The target is the carbon storage regulator of Zooshikella, and the sequence used here may represent one domain of the protein.

Target sequence: MLILGRQVGQSLRVGDFRLILRGRNPKDAEITLVYGHRVRIMTVAYTLAFKLGKSITITPYSHRGNEFINERAMNQVNFHIRAPRDVPVIRDEVEAVRSQQST

The binder is a 125-residue nanobody (VHH), numbered sequentially along its chain rather than by an antibody scheme.

Starting design: QVQLVESGGGLVQAGGSLRLACIASGRTSSVDTYAWFRQAPGKEREFVAAIIWISRFTYYGESVKGRFTISRDNAKNTVYLQMNRLKPEDTAVYFCAASRTSGWIDLKASGYDFWGQGTQVTVSS

The predicted pose of the binder on its target:
């Protein structure tokens, strides 16, 4: 299981899915999900797992502590990702560095 | 059951503009995503643009991005496609499509449950 923190506006790739964190609320987060030729906007409740395809399970968690006092805490969600070993999980800033190096 | 009726097609010179309308009727609460597809003779239907009714989130095919605008009018249950700077390659039958509520915009025709009859757009050079 992998744990990745994302700030609002950041994304990650899990296999063929891209998950973009669009916003945070006290009990849930807003994400945009991209899969091939399909785009979806959804709300995901903290501590509740959701599935991507057959083999990927993601559980969002709020930042520990006082979410409404600290701007960074308000903008951060920790994604707990369970996926098979052959499913890549790549953060957007790592993917961007690889793209620059390939020029 | 949802019925979709397109209008606004016609003949226009290159560089011109047209506005297509798609009027939805019936059980429109059962659908959320509306899309425009187009089909030139001998080709498969090509995604043009889509809108999610509730959120007004829009998405455009690369060949029309910046030239076409999709919008909707809640009071008239109508989706519009404003087509500007038209080119001869935009010549096609334009179809309105809708999918049952899922929150997804599908770029392929197979993702849509309801279809209009189509309206012809012809762009002369």
């Amino acid at each position: 299981m992998l744990i990745l923190g994302r700030q609002v506006g950041q994304s990650l790739r899990v296999g063929d899915f891209r998950l973009i964190l669009r916003g945070r609320n006290p009990k849930d987060a807003e994400i945009t999900l991209v899969y091939g030729h399909r785009v979806r906007i959804m709300t995901v409740a903290y501590t509740l797992a959701f599935k991507l395809g057959k083999s990927i399970t993601i559980t969002p968690y709020s930042h520990r502590g006082n979410e409404f006092i600290n701007e960074r805490a308000m903008n951060q969600v920790n994604f707990h990702i369970r996926a098979p070993r052959d499913v890549p999980v790549i953060r957007d800033e790592v993917e961007a560095v690889r793209s620059q190096q390939s020029t | 059951q949802v019925q979709l009726v397109e209008s606004g097609g016609g003949l226009v010179q290159a560089g011109g503009s047209l506005r297509l309308a798609c009027i939805a009727s019936g059980r429109t609460s059962s659908v959320d995503t509306y899309a425009w597809f187009r089909q030139a003779p001998g080709k498969e239907r090509e995604f043009v643009a889509a809108i999610i009714w509730i959120s007004r989130f829009t998405y455009y095919g690369e060949s029309v991005k910046g030239r076409f605008t999709i919008s909707r009018d809640n009071a008239k249950n109508t989706v519009y496609l404003q087509m500007n700077r038209l080119k001869p390659e935009d010549t096609a039958v334009y179809f309105c499509a809708a999918s049952r509520t899922s929150g997804w915009i599908d770029l392929k025709a197979s993702g849509y449950d309801f279809w209009g009859q189509g309206t012809q757009v012809t762009v002369s050079s």

The site centres on target strand residues L33, Y35, R38, V39, R40, I41 and T43 and the loop residue H37, with F17, R22, E30 and T32 also on strands. It mixes hydrophobic side chains with several arginines. The nanobody meets it through its CDR2 and CDR3 loops. All structures and binding effects described here come from computation, not experiment. Each mutant is made from, and compared with, the reference, which is the best design up to that point and initially the starting design.

I105G removes the side chain of a CDR3 residue whose backbone hydrogen-bonds to the backbone of target V39. The mutant comes out behind in the prediction. It cannot be placed reliably on the target, so its contacts are unknown. Glycine keeps the atoms needed for the bond, but its flexibility may loosen the loop.

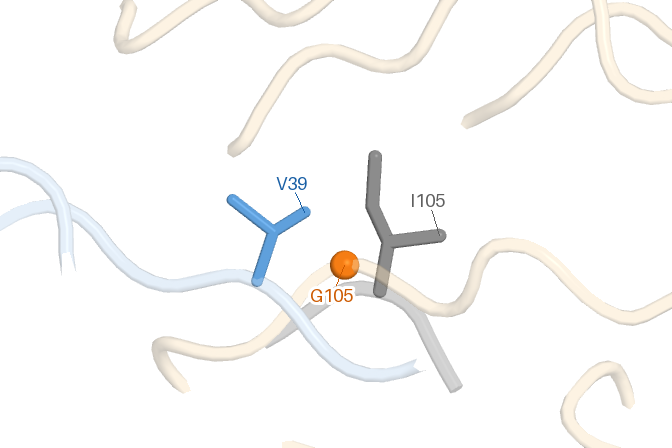
I105G beside target V39, with the old side chain in gray, the new one in orange and target residues in blue. Throughout, dashed lines are the polar contacts of just the one model drawn; only those that persist from model to model count as bonds in the text.

I105Y puts a large aromatic ring on the same residue paired with target V39. The modelled interaction gets weaker. The binding geometry is again uncertain, but bulk alone evidently does not substitute for isoleucine, which suggests that shape matters.

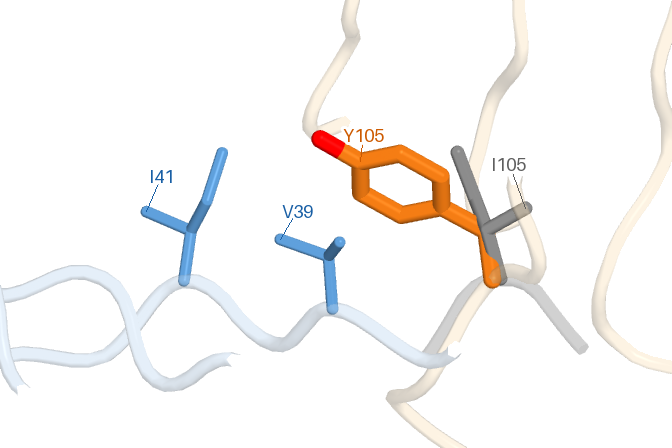
I105Y with target V39 and I41.

L107N alters a CDR3 leucine that lies against target H37 and shares a backbone hydrogen bond with it. In the prediction, this mutant falls behind the reference. No dependable pose emerges. Asparagine is close to leucine in size, so the loss of a nonpolar surface is a plausible cause.

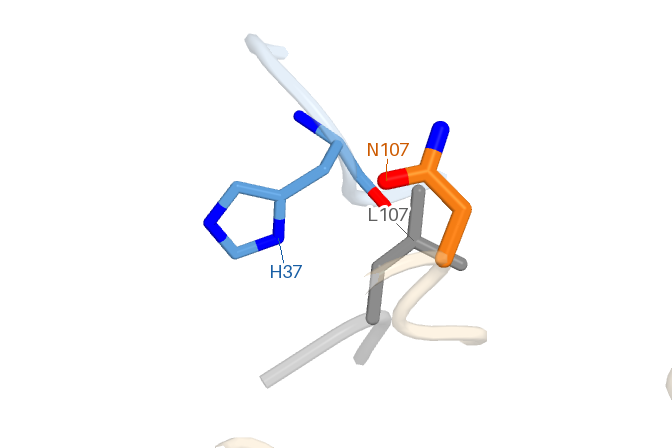
L107N with target H37.

I105N places a polar amide at the position that bonds to the backbone of target V39. The result is a weaker modelled interaction, and the placement of the nanobody is in doubt. Like glycine and tyrosine, asparagine lacks the branched aliphatic side chain that may hold this stretch extended against the target strand.

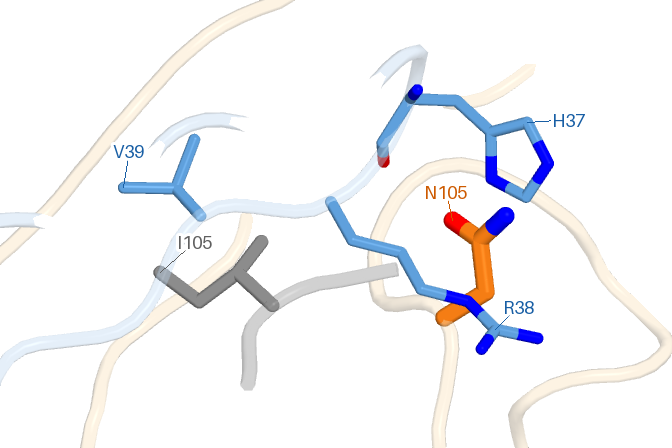
I105N, overlaid on the earlier design's pose, with target H37, R38 and V39.

K108T shortens and neutralises a CDR3 lysine that rests on target H37. Predicted binding is essentially unchanged, and the reference is kept. Threonine also reaches H37, so this contact seems to need neither length nor charge.

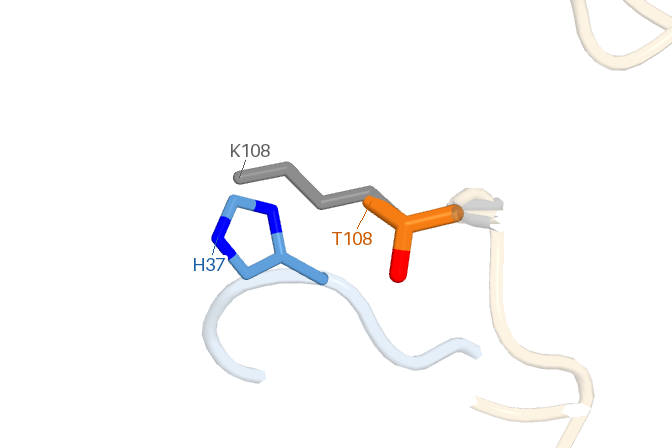
K108T with target H37, the old binder overlaid on the new pose.

S102D adds a negative charge to CDR3, where the serine only grazes target R40. The mutant comes out far ahead in the prediction and becomes the reference. Aspartate makes no closer contact with R40, so direct contacts do not explain the gain. Longer-range attraction to the arginine-rich site is one possibility, and an effect on loop shape is another.

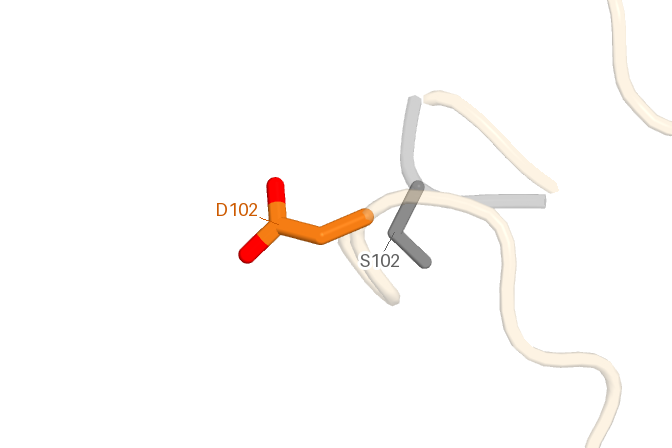
S102D, with no target residue near enough to be shown.

I105D introduces a carboxylate at the residue whose backbone pairs with target V39. The modelled interaction gets much weaker. With no trustworthy pose, the cause can only be inferred, but aspartate is another side chain without isoleucine's hydrophobic, branched shape. Negative charge is apparently not useful everywhere in this loop.

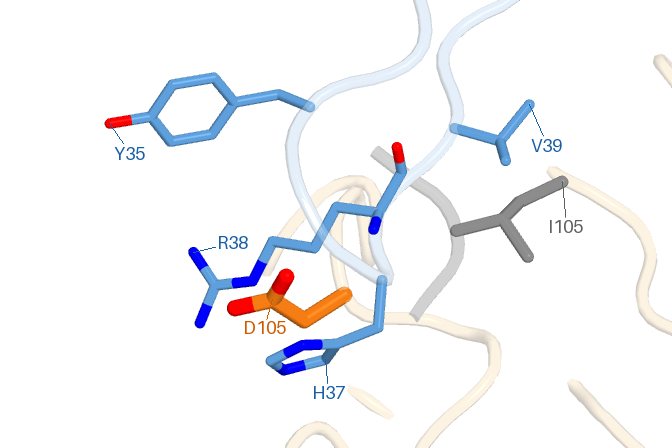
I105D, overlaid on the earlier design's pose, with target Y35, H37, R38 and V39.

G103R gives a long, positive side chain to a CDR3 glycine that lightly brushes target V39, R40 and I41. This mutant ends up far behind in the prediction, and its position on the target is unresolved. Arginine could crowd the strand, repel R40 or disallow a backbone turn that glycine permits.

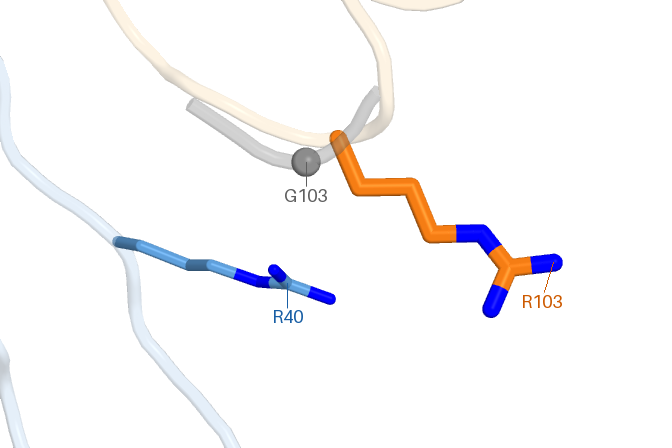
G103R, overlaid on the earlier design's pose, with target R40.

F57K replaces a CDR2 phenylalanine that sits against target I41. The modelled interaction gets stronger, and the mutation is carried forward alongside S102D. Lysine keeps the I41 contact, presumably through its aliphatic stem. No new contact accounts for the gain in this model, although the charged tip may suit the polar surroundings, which include target E30 and T43.

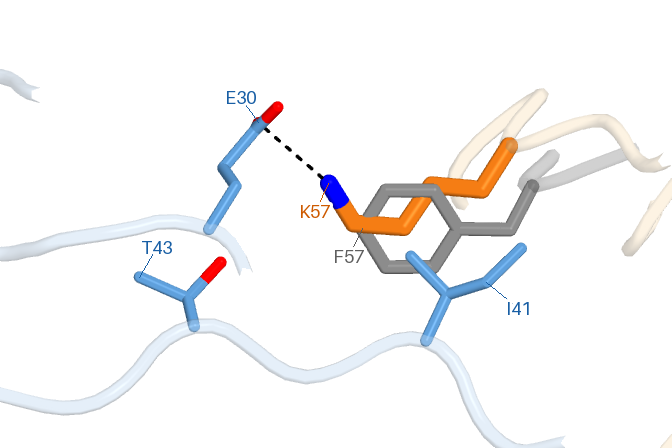
F57K with target E30, I41 and T43.

Y59R changes a CDR2 tyrosine that contacts target T32 and V39. The prediction puts the mutant behind. Arginine still meets V39 but loses T32, so the flat ring probably covers this patch better. A positive charge may also be unwelcome in the neighbourhood of target R22.

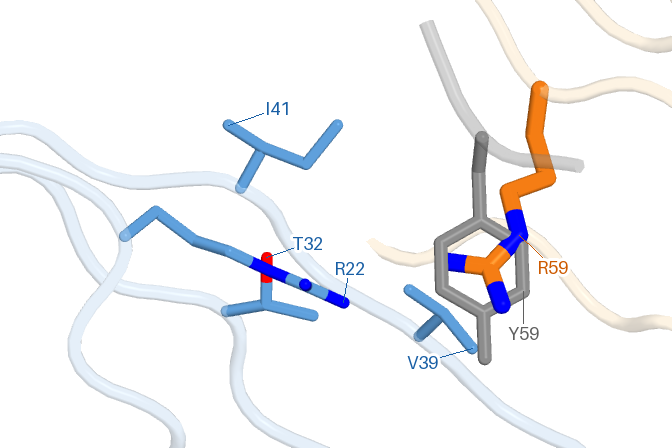
Y59R with target R22, T32, V39 and I41.

K108R exchanges the lysine on target H37 for another basic residue. The mutant comes out about level in the prediction and is not adopted. Arginine keeps the H37 contact and brings its charge near target R38, at no evident net cost. Together with K108T, this suggests a tolerant position.

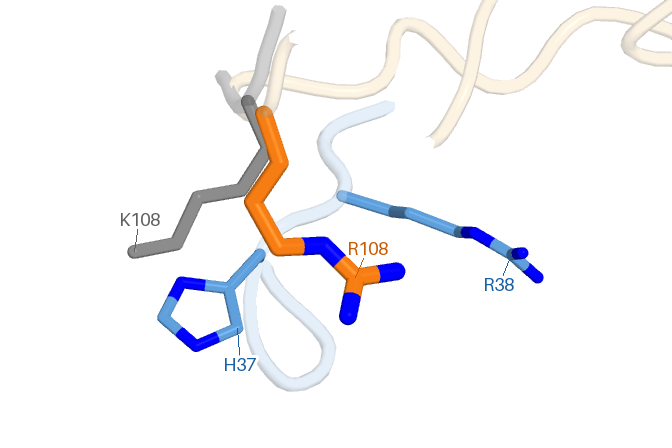
K108R with target H37 and R38.

I52V trims a methyl group from a CDR2 residue that has no persistent contact with the target. It comes out ahead in the prediction and joins S102D and F57K in the reference. Valine makes no lasting contact either, so the benefit is probably indirect, perhaps through the way the binding loops settle against each other.

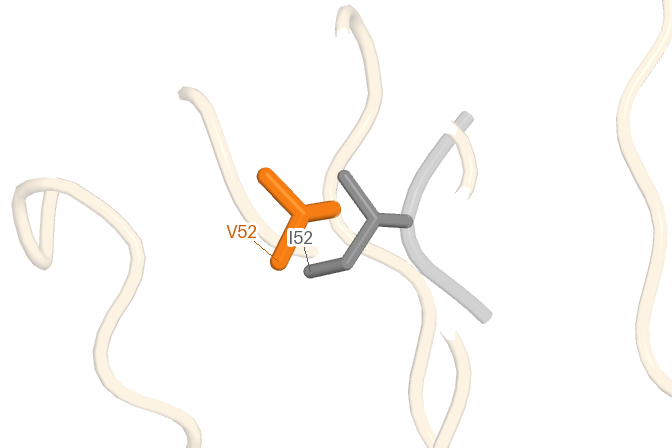
I52V, with no target residue close enough to be drawn.

W104Y shrinks the CDR3 tryptophan that spans target F17, L33, Y35, R38, V39 and R40. A much weaker modelled interaction follows. Tyrosine retains only R38 and R40, and the neighbouring binder residues I105 and D106 lose their packing against V39 and R38, respectively. The larger indole ring appears both to cover the hydrophobic patch and to seat the rest of the loop.

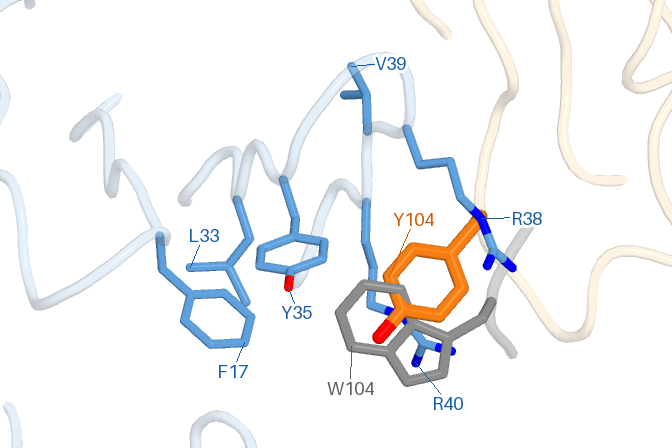
W104Y with target F17, L33, Y35, R38, V39 and R40.

K57F restores the original phenylalanine in place of a lysine that, in the current reference, lies on target I41 and hydrogen-bonds to T43. The reversion drops behind in the prediction, so lysine stays. Phenylalanine touches V39, R40 and I41 but cannot make the T43 bond, while binder Y59 loses I41 and W104 loses F17. Both directions of this exchange favour lysine, probably because it offers a polar tip and lets the other residues fit better.

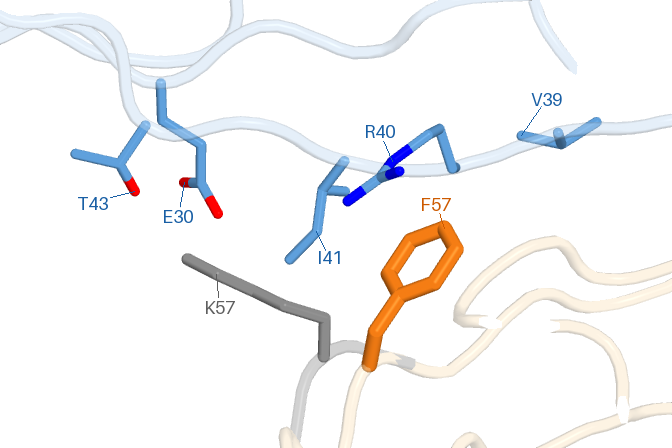
K57F with target E30, V39, R40, I41 and T43.

T58S removes a methyl group from a CDR2 threonine in marginal contact with target I41. The modelled interaction neither strengthens nor weakens appreciably, and threonine is retained. Serine is just as peripheral, which suggests that the methyl group contributes little.

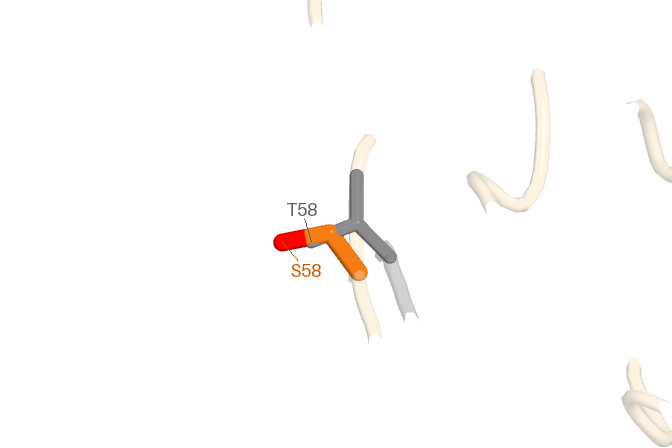
T58S, with no target residue within drawing range.

L107F enlarges the leucine that now rests on target H37 and V39 and keeps its backbone bond to H37. The prediction places this mutant far behind. Phenylalanine preserves all of these contacts, but the hydrogen bond from binder K57 to target T43 disappears. The local contacts do not explain so large a loss, though the ring may shift the nanobody on the strand. Taken with L107N, the result points to a need for both leucine's shape and its nonpolar character.

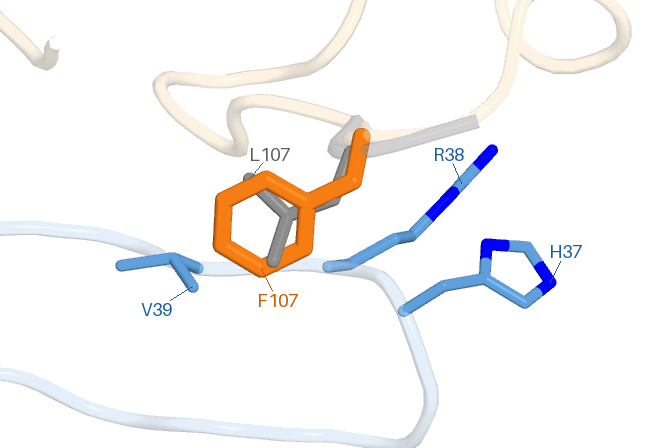
L107F with target H37, R38 and V39.

D102E lengthens the acidic side chain at the fringe of target R40. Predicted binding stays much the same, and aspartate is kept. Glutamate also only skims R40. The similar behaviour of the two acids suggests that the advantage over serine comes from charge more than from a precise fit.

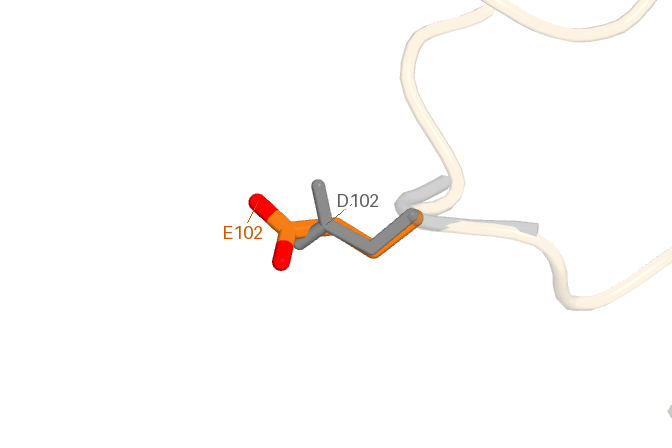
D102E, with no target residue near enough to appear.

The best design overall carries I52V/F57K/S102D. It comes out far ahead of the starting design in the prediction, and its interface is modelled with confidence.

Final design: QVQLVESGGGLVQAGGSLRLACIASGRTSSVDTYAWFRQAPGKEREFVAAIVWISRKTYYGESVKGRFTISRDNAKNTVYLQMNRLKPEDTAVYFCAASRTDGWIDLKASGYDFWGQGTQVTVSS

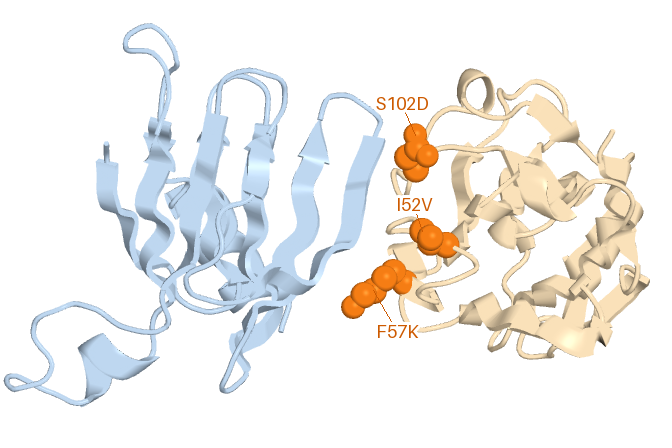
The whole final complex, with the target in pale blue, the binder in pale orange and the side chains changed by I52V/F57K/S102D as orange spheres.

For this target, the predictions favour a CDR3 that runs along target H37 to R40, secured by backbone hydrogen bonds from binder I105 to V39 and from L107 to H37. Position 104 does best with a tryptophan broad enough to reach target F17, L33 and Y35. Positions 105 and 107 favour aliphatic side chains, with isoleucine and leucine beating every alternative tried. Binder D106 forms a salt bridge with target R38 and a hydrogen bond with H37, although no mutant tests its contribution. An acidic residue is preferred at 102, and glycine over arginine at 103.

In CDR2, the predictions favour lysine at 57, packed on target I41 and bonded to T43, tyrosine at 59, over V39 and I41, and valine at 52, away from direct contact. Positions 58 and 108 tolerate the substitutions tried. Framework K65 lies near the like-charged target R22, a possible liability that remains untested. The changes the predictions disfavour are a smaller ring at 104, glycine, polar or aromatic residues at 105, asparagine or phenylalanine at 107, phenylalanine at 57, and arginine at 59 or 103.